# Fitting a nanobody to a Streptomyces sulfurtransferase

How does a binder recognize a surface where hydrocarbon and charge lie side by side? Covering nonpolar groups releases water favorably, but covering a charge is costly unless it finds a partner. This mainly helical site on a rhodanese-related sulfurtransferase from Streptomyces presents both. All structures and binding changes here come from a model that scores predicted interfaces, not from measurement.

Target sequence: MPGDPLSFLTAWYTDQCDGDWEHAYGIRIETLDNPGWSVELDLEETALHGATLDRTETAESAESAERDSWIQAWSDGSVFHLRCGPADLGAAVERFRDFAALHGREGRPS

Starting nanobody: DVQLVESGGGLVQAGGSLRLSCAASGFTFSDNFMYWGRQAPGKGREWVSGISSSGLIVAYASSVKGRFTISRDNAKNTLYLQMNNLKPEDTALYYCARGDITPNGFHIKLYWGQGTQVTVSS

Numbering is sequential along each chain, not by an antibody scheme. At the start, the nanobody's binding loops CDR1 and CDR2 lie against a target helix bearing Arg95, Asp98, Phe99, Ala101 and Leu102, while CDR3 reaches the target's Phe8, Ala11 and Trp12. Each candidate carries swaps in the nanobody and is compared with the working design, the best so far.

## Ile108Val

Ile108 in CDR3 rests on the target's Ala101. With valine, the candidate scores level with the working design and is not kept. The shorter side chain only grazes target Ala101, Arg105 and Glu106, so close packing here seems to contribute little.

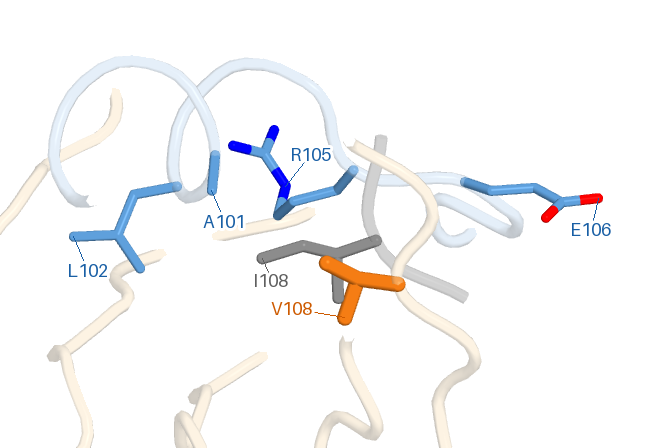
Ile108Val near Ala101 and Arg105, with the old side chain gray, the new one orange and target residues blue. Only one of the repeated predictions is pictured each time, with dashes for its possible hydrogen bonds; the text counts only contacts that most of the models share.

## Phe33Val + Gly50Tyr + Leu56Gln

Phe33 in CDR1 covers target Asp98, Ala101 and Leu102. In CDR2, Gly50 skims Leu102 and Leu56 meets target Thr58 and Arg95. The candidate scores far below the working design, with no reliable predicted pose. Lost nonpolar surface or crowding by tyrosine could be responsible.

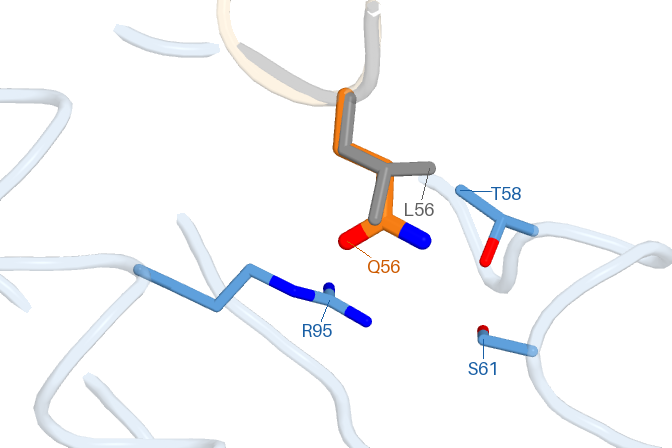
Leu56Gln, laid onto the earlier pose, with target Thr58, Ser61 and Arg95.

## Leu56Ile

Leu56, against target Thr58 and Arg95, becomes its isomer. The candidate is superior by the score and becomes the working design. Ile56 keeps Arg95 and trades Thr58 for target Thr56, while the nanobody's Phe106 leaves Trp12. Branching nearer the backbone may fit this junction of strand and helix better.

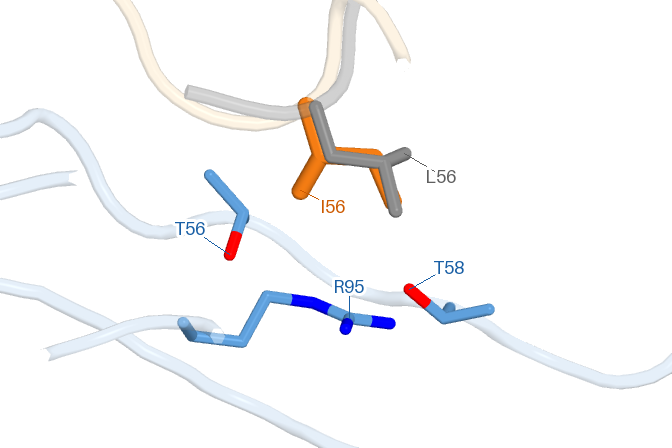
Leu56Ile among target Thr56, Thr58 and Arg95.

## Phe33Asn + Ile51Arg + Ile56Gln

Phe33 spans target Asp98, Ala101 and Leu102, Ile51 in CDR2 brushes Leu102, and Ile56 contacts target Thr56 and Arg95. By the score, this combination is far inferior. The model cannot place it confidently, plausibly because polar groups now occupy a largely nonpolar face.

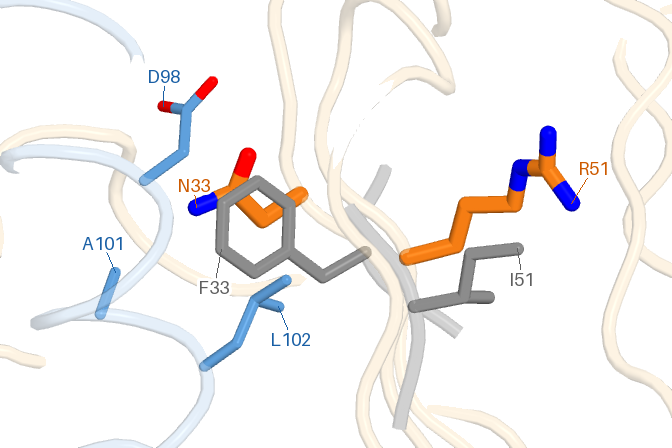
Phe33Asn and Ile51Arg with target Asp98, Ala101 and Leu102.

## Phe33Ser + Ile57Leu + Leu110Arg

Phe33 shares the target helix with CDR2's Ile57, which touches Arg95, Asp98, Phe99 and Leu102. Leu110 in CDR3 just reaches target Glu106. The result scores far below the working design and has no dependable pose. Replacing a broad ring with small, polar serine is a likely cause, though it is not isolated.

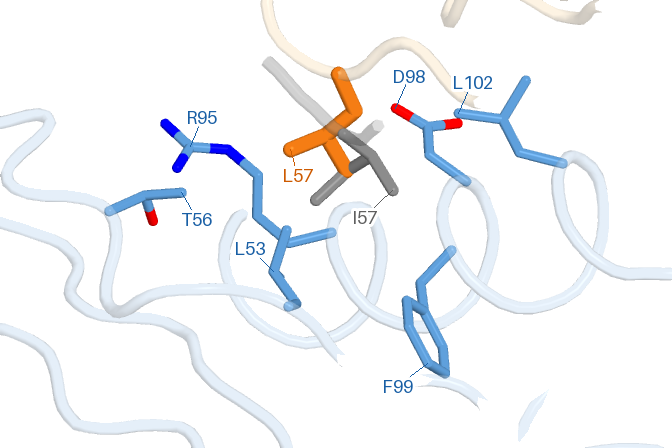
Ile57Leu with target Arg95, Asp98, Phe99 and Leu102.

## Gly50Asn

Gly50 makes only glancing contact with target Leu102. Asparagine here is far inferior by the score, and the predicted complex becomes uncertain. Glycine's value may be the room it leaves for the target, or the backbone shapes it allows.

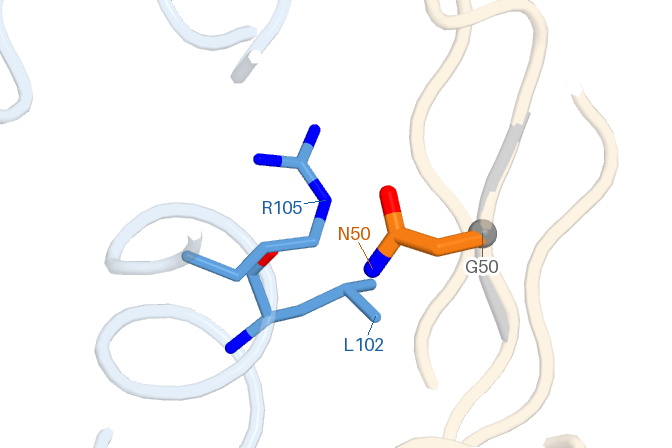
Gly50Asn, laid onto the earlier pose, beside target Leu102 and Arg105.

## Tyr35Glu + Gly105Val + Leu110Glu

Tyr35 in CDR1 leans on target Leu102, while Gly105 and Leu110 in CDR3 graze target Met1 and Glu106, respectively. This candidate scores below the working design. In a shifted pose, Glu35 forms a salt bridge with target Arg105, but the other new residues find no lasting partner. The nanobody's Ile57 also loses Arg95, and its Ile108 loses Ala101. The ion pair apparently does not repay the lost packing.

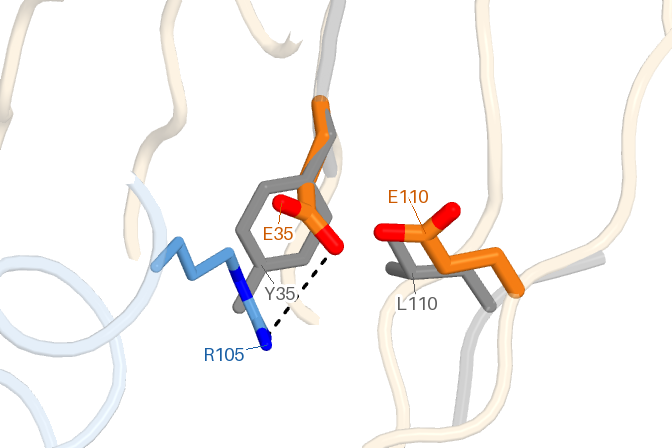
Tyr35Glu and Leu110Glu with target Arg105, the old binder laid onto the new pose.

## Ile51Met + Ala59Leu

In CDR2, Ile51 brushes target Leu102, and Ala59 sits against Leu102 and His103. The pair scores far below the working design, yielding no trustworthy pose. Leucine may overfill a space suited to a methyl group, although methionine could also contribute.

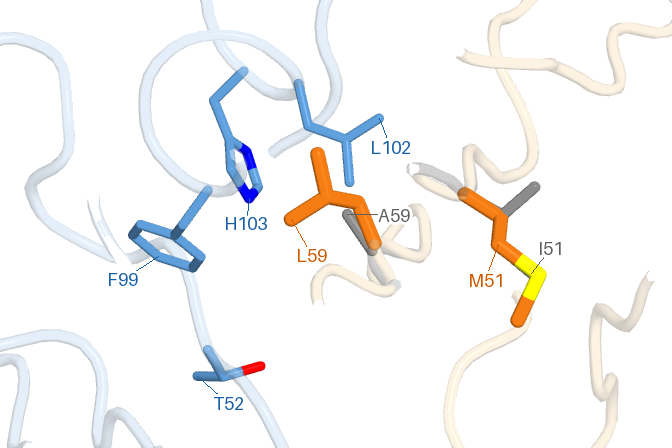
Ala59Leu and Ile51Met, laid onto the earlier pose, near target Phe99, Leu102 and His103.

## Phe33Leu + Phe106Leu

Phe33 covers target Asp98, Ala101 and Leu102, and Phe106 in CDR3 contacts target Phe8. The candidate scores above the working design and replaces it.

The pose shifts. Leu33 keeps Leu102, and Leu106 nestles among target Phe8, Ala11, Trp12 and Asp15. The nanobody's Tyr35 gains a hydrogen bond to the Ala101 backbone and its Ile101 reaches target Pro2 and Arg97, though its Ile57 leaves Asp98. Smaller side chains that remain nonpolar may let the loops settle better, but neither swap can be credited alone.

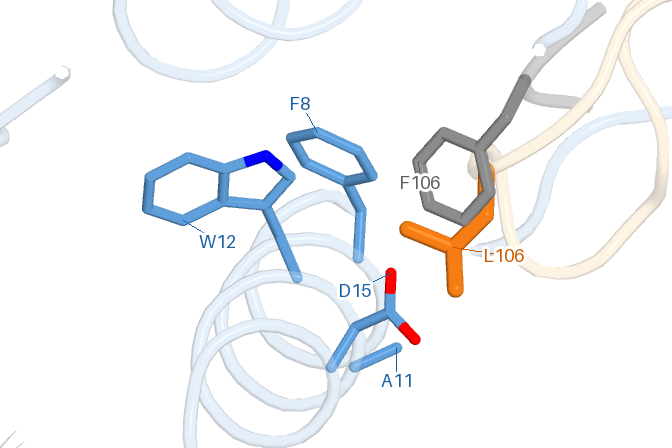
Phe106Leu with target Phe8, Ala11, Trp12 and Asp15.

## Leu33Val + Ser52Leu + Ile108Tyr

Leu33 meets target Leu102, Ser52 in CDR2 meets Asp98, and Ile108 now only skims Ala101. The candidate is inferior by the score. In a displaced pose, Leu52 contacts Asp98 and Leu102 and Tyr108 rests on Ala101, which Val33 scarcely reaches. Despite gains at target His103 and Gly104, Ile56 loses target Thr58 and Arg95, and Ile57 loses target Leu53. The redistributed bulk seems to lift part of CDR2 away.

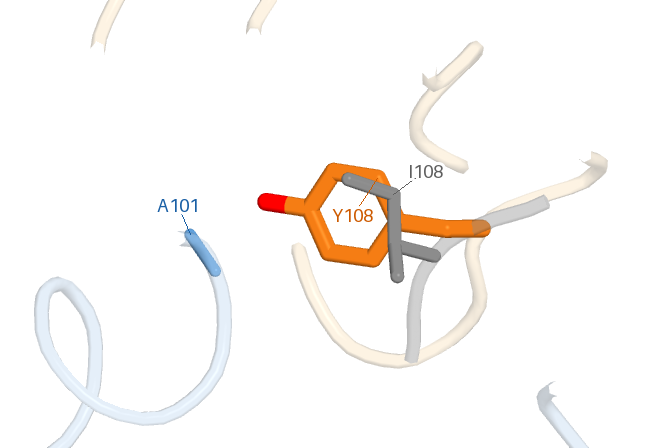
Ile108Tyr with target Ala101, the old binder laid onto the new pose.

## Ile56Leu + Ile57Leu

Ile56 touches target Thr58 and Arg95, and Ile57 touches target Leu53, Arg95, Phe99 and Leu102. The score is essentially unchanged, so the isoleucines stay. Leu56 retains Thr58, Leu57 exchanges Leu102 for Asp98, and framework Trp47 gains target Arg108 and Pro109. Isoleucine's earlier advantage at position 56 may depend on context or be offset here.

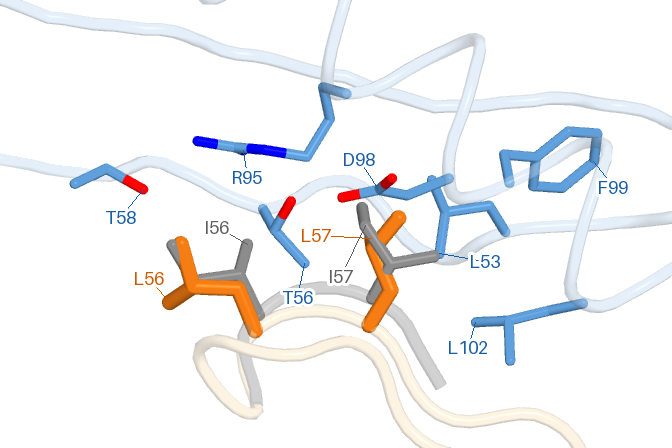
Ile56Leu and Ile57Leu with target Leu53, Thr58, Arg95 and Phe99.

## Ser52Tyr + Ile56Asp + Val58Tyr

Within CDR2, Ser52 contacts target Asp98, Ile56 contacts target Thr58 and Arg95, and Val58 lightly touches target Leu53 and Leu102. This candidate is far inferior by the score and cannot be placed reliably. The rings may crowd the interface, and aspartate may be costly to bury even near an arginine.

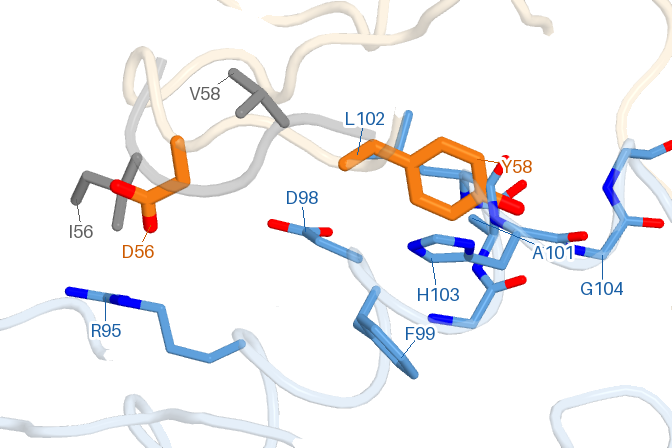
Val58Tyr and Ile56Asp, laid onto the earlier pose, with target Arg95, Asp98 and Leu102.

## Leu33Arg + Asn104Val + Leu106Thr

Leu33 lies on target Leu102. In CDR3, Asn104 grazes target Phe8 and Ala11, and Leu106 contacts these along with Trp12 and Asp15. Together the swaps score below the working design.

In a new pose, Arg33 lies along Ala101 and Leu102 and forms a salt bridge with target Asp98, but approaches the like charge of target Arg97. Val104 has no stable contact, and Thr106 makes a backbone hydrogen bond with target Arg105. CDR3 also gains target Gly104 and Gly107 while releasing Pro2, Gly3 and Arg97. Repulsion and the relocated loop probably outweigh the new bonds.

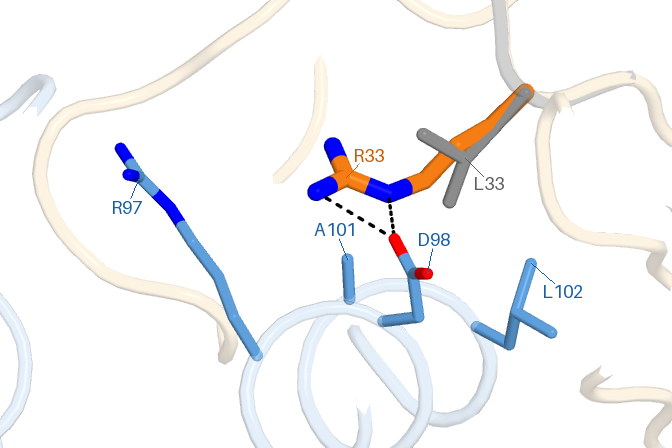
Leu33Arg with target Arg97, Asp98, Ala101 and Leu102.

## Ser52Ala

Ser52 abuts target Asp98. Alanine scores on a par with it and is not adopted. The contact persists, suggesting that the hydroxyl is dispensable.

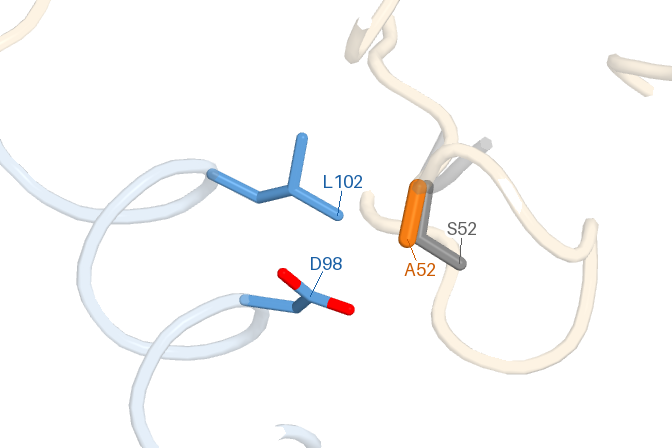
Ser52Ala beside target Asp98 and Leu102.

## Ser54Asn + Ile108Val + Lys109Thr

Ser54 in CDR2 and Lys109 in CDR3 have no consistent partner, and Ile108 skims target Ala101. Superior by the score, this candidate becomes the working design. Val108 settles on Ala101, and the nanobody's Leu33 and Ile57 both gain Asp98, while Asn54 and Thr109 remain unengaged. Ile108Val alone was neutral in the starting design, so the benefit may be indirect; the contacts do not identify its source.

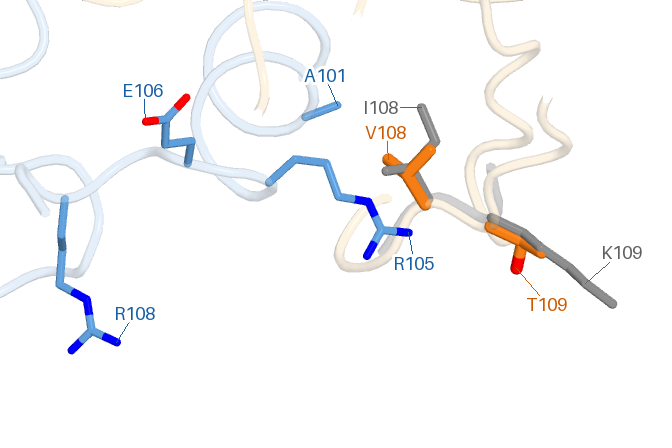
Ile108Val and Lys109Thr with target Ala101, Arg105, Glu106 and Arg108.

## Gly50His

Gly50 still lies at the edge of contact with target Leu102. With histidine, the candidate scores far below the working design, and no convincing pose emerges. As with asparagine, there is probably no room for the side chain.

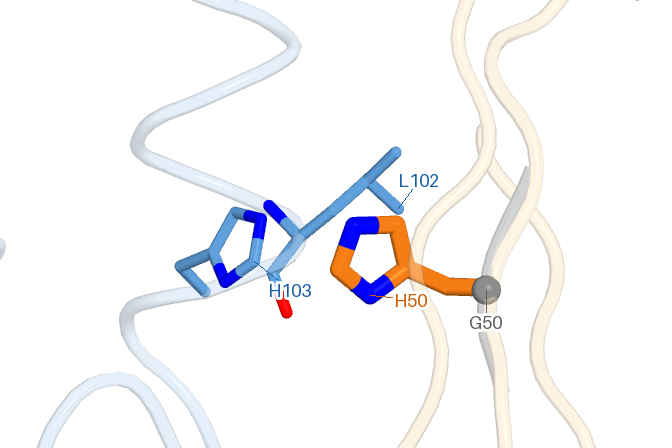
Gly50His, laid onto the earlier pose, beside target Leu102 and His103.

## Ile101Val + Thr102Ser + Asn104Asp

In CDR3, Ile101 contacts target Pro2, Arg97 and Ala101, Thr102 brushes Pro2, and Asn104 brushes Phe8 and Ala11. The candidate roughly ties with the working design, which stands. Val101 keeps only Pro2, and the other light contacts persist. Gains elsewhere may compensate: the nanobody's Asp31 meets target Met1, and its Val108 forms a backbone hydrogen bond with target Gly107.

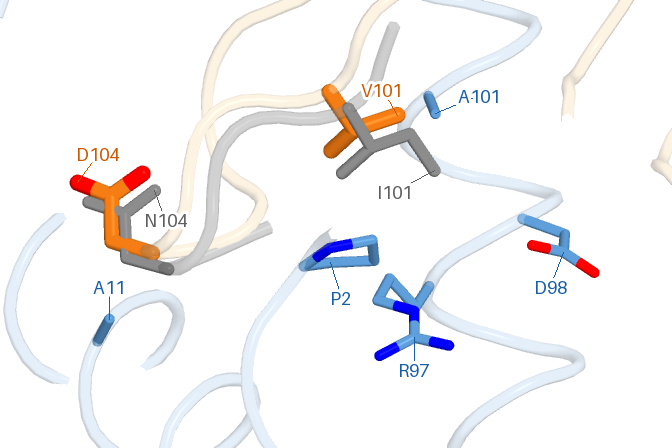
Ile101Val and Asn104Asp with target Pro2, Ala11, Arg97 and Ala101.

## Thr109Val

Thr109 makes no persistent contact with the target. Valine scores about the same and is not retained. It too stays unengaged, which probably explains why trading a hydroxyl for a methyl matters little.

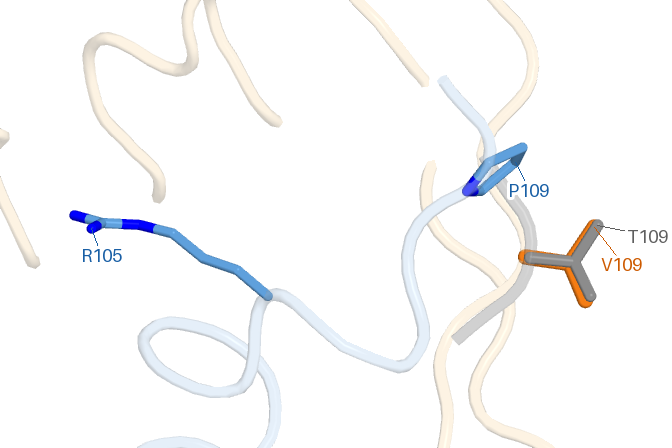
Thr109Val with target Arg105 and Pro109.

## Val58Thr + Thr102Ser + Asn104Asp

Val58 grazes target Leu53 and Leu102, Thr102 grazes Pro2, and Asn104 grazes Phe8 and Ala11. By the score the candidate is comparable, leaving the working design unchanged. The same faint contacts remain, suggesting that these peripheral positions tolerate modest changes in polarity.

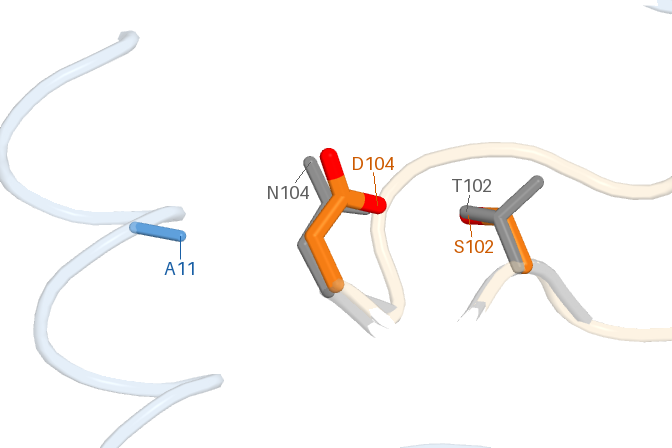
Asn104Asp and Thr102Ser with target Ala11.

## The resulting design and what the site favors

The best design carries Phe33Leu + Ser54Asn + Leu56Ile + Phe106Leu + Ile108Val + Lys109Thr. It scores far above the start, with a confidently predicted interface.

Final nanobody: DVQLVESGGGLVQAGGSLRLSCAASGFTFSDNLMYWGRQAPGKGREWVSGISSNGIIVAYASSVKGRFTISRDNAKNTLYLQMNNLKPEDTALYYCARGDITPNGLHVTLYWGQGTQVTVSS

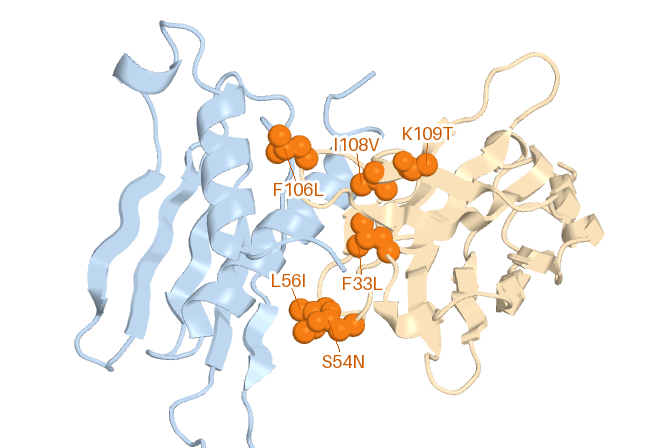
The final complex, with the target pale blue, the nanobody pale orange and side chains that differ from the start as orange spheres.

The predictions favor medium-sized aliphatic side chains along the target helix. The nanobody's Leu33 covers Asp98 and Leu102, its Ile57 spans Arg95, Asp98, Phe99 and Leu102, and its Ile56 links Arg95 to the adjacent strand. Its Tyr35 offers both a ring for Leu102 and a hydrogen bond to the Ala101 backbone. From the framework, Lys65 hydrogen-bonds to target Thr52 and Trp47 rests on target Glu106.

In CDR3, the favored arrangement places Leu106 against the target patch around Phe8 and Trp12. Ile101 and Val108 add nonpolar contact with target Ala101, and Pro103 makes a backbone hydrogen bond with target Gly3.

The predictions also favor small nanobody residues close to the helix: glycine at 50, serine or alanine at 52 and, less certainly, alanine at 59. They argue most directly against adding bulk at 50. On the evidence of combined swaps, they also discourage polar or charged replacements at 33, 35, 56 and 106, even where a salt bridge can form.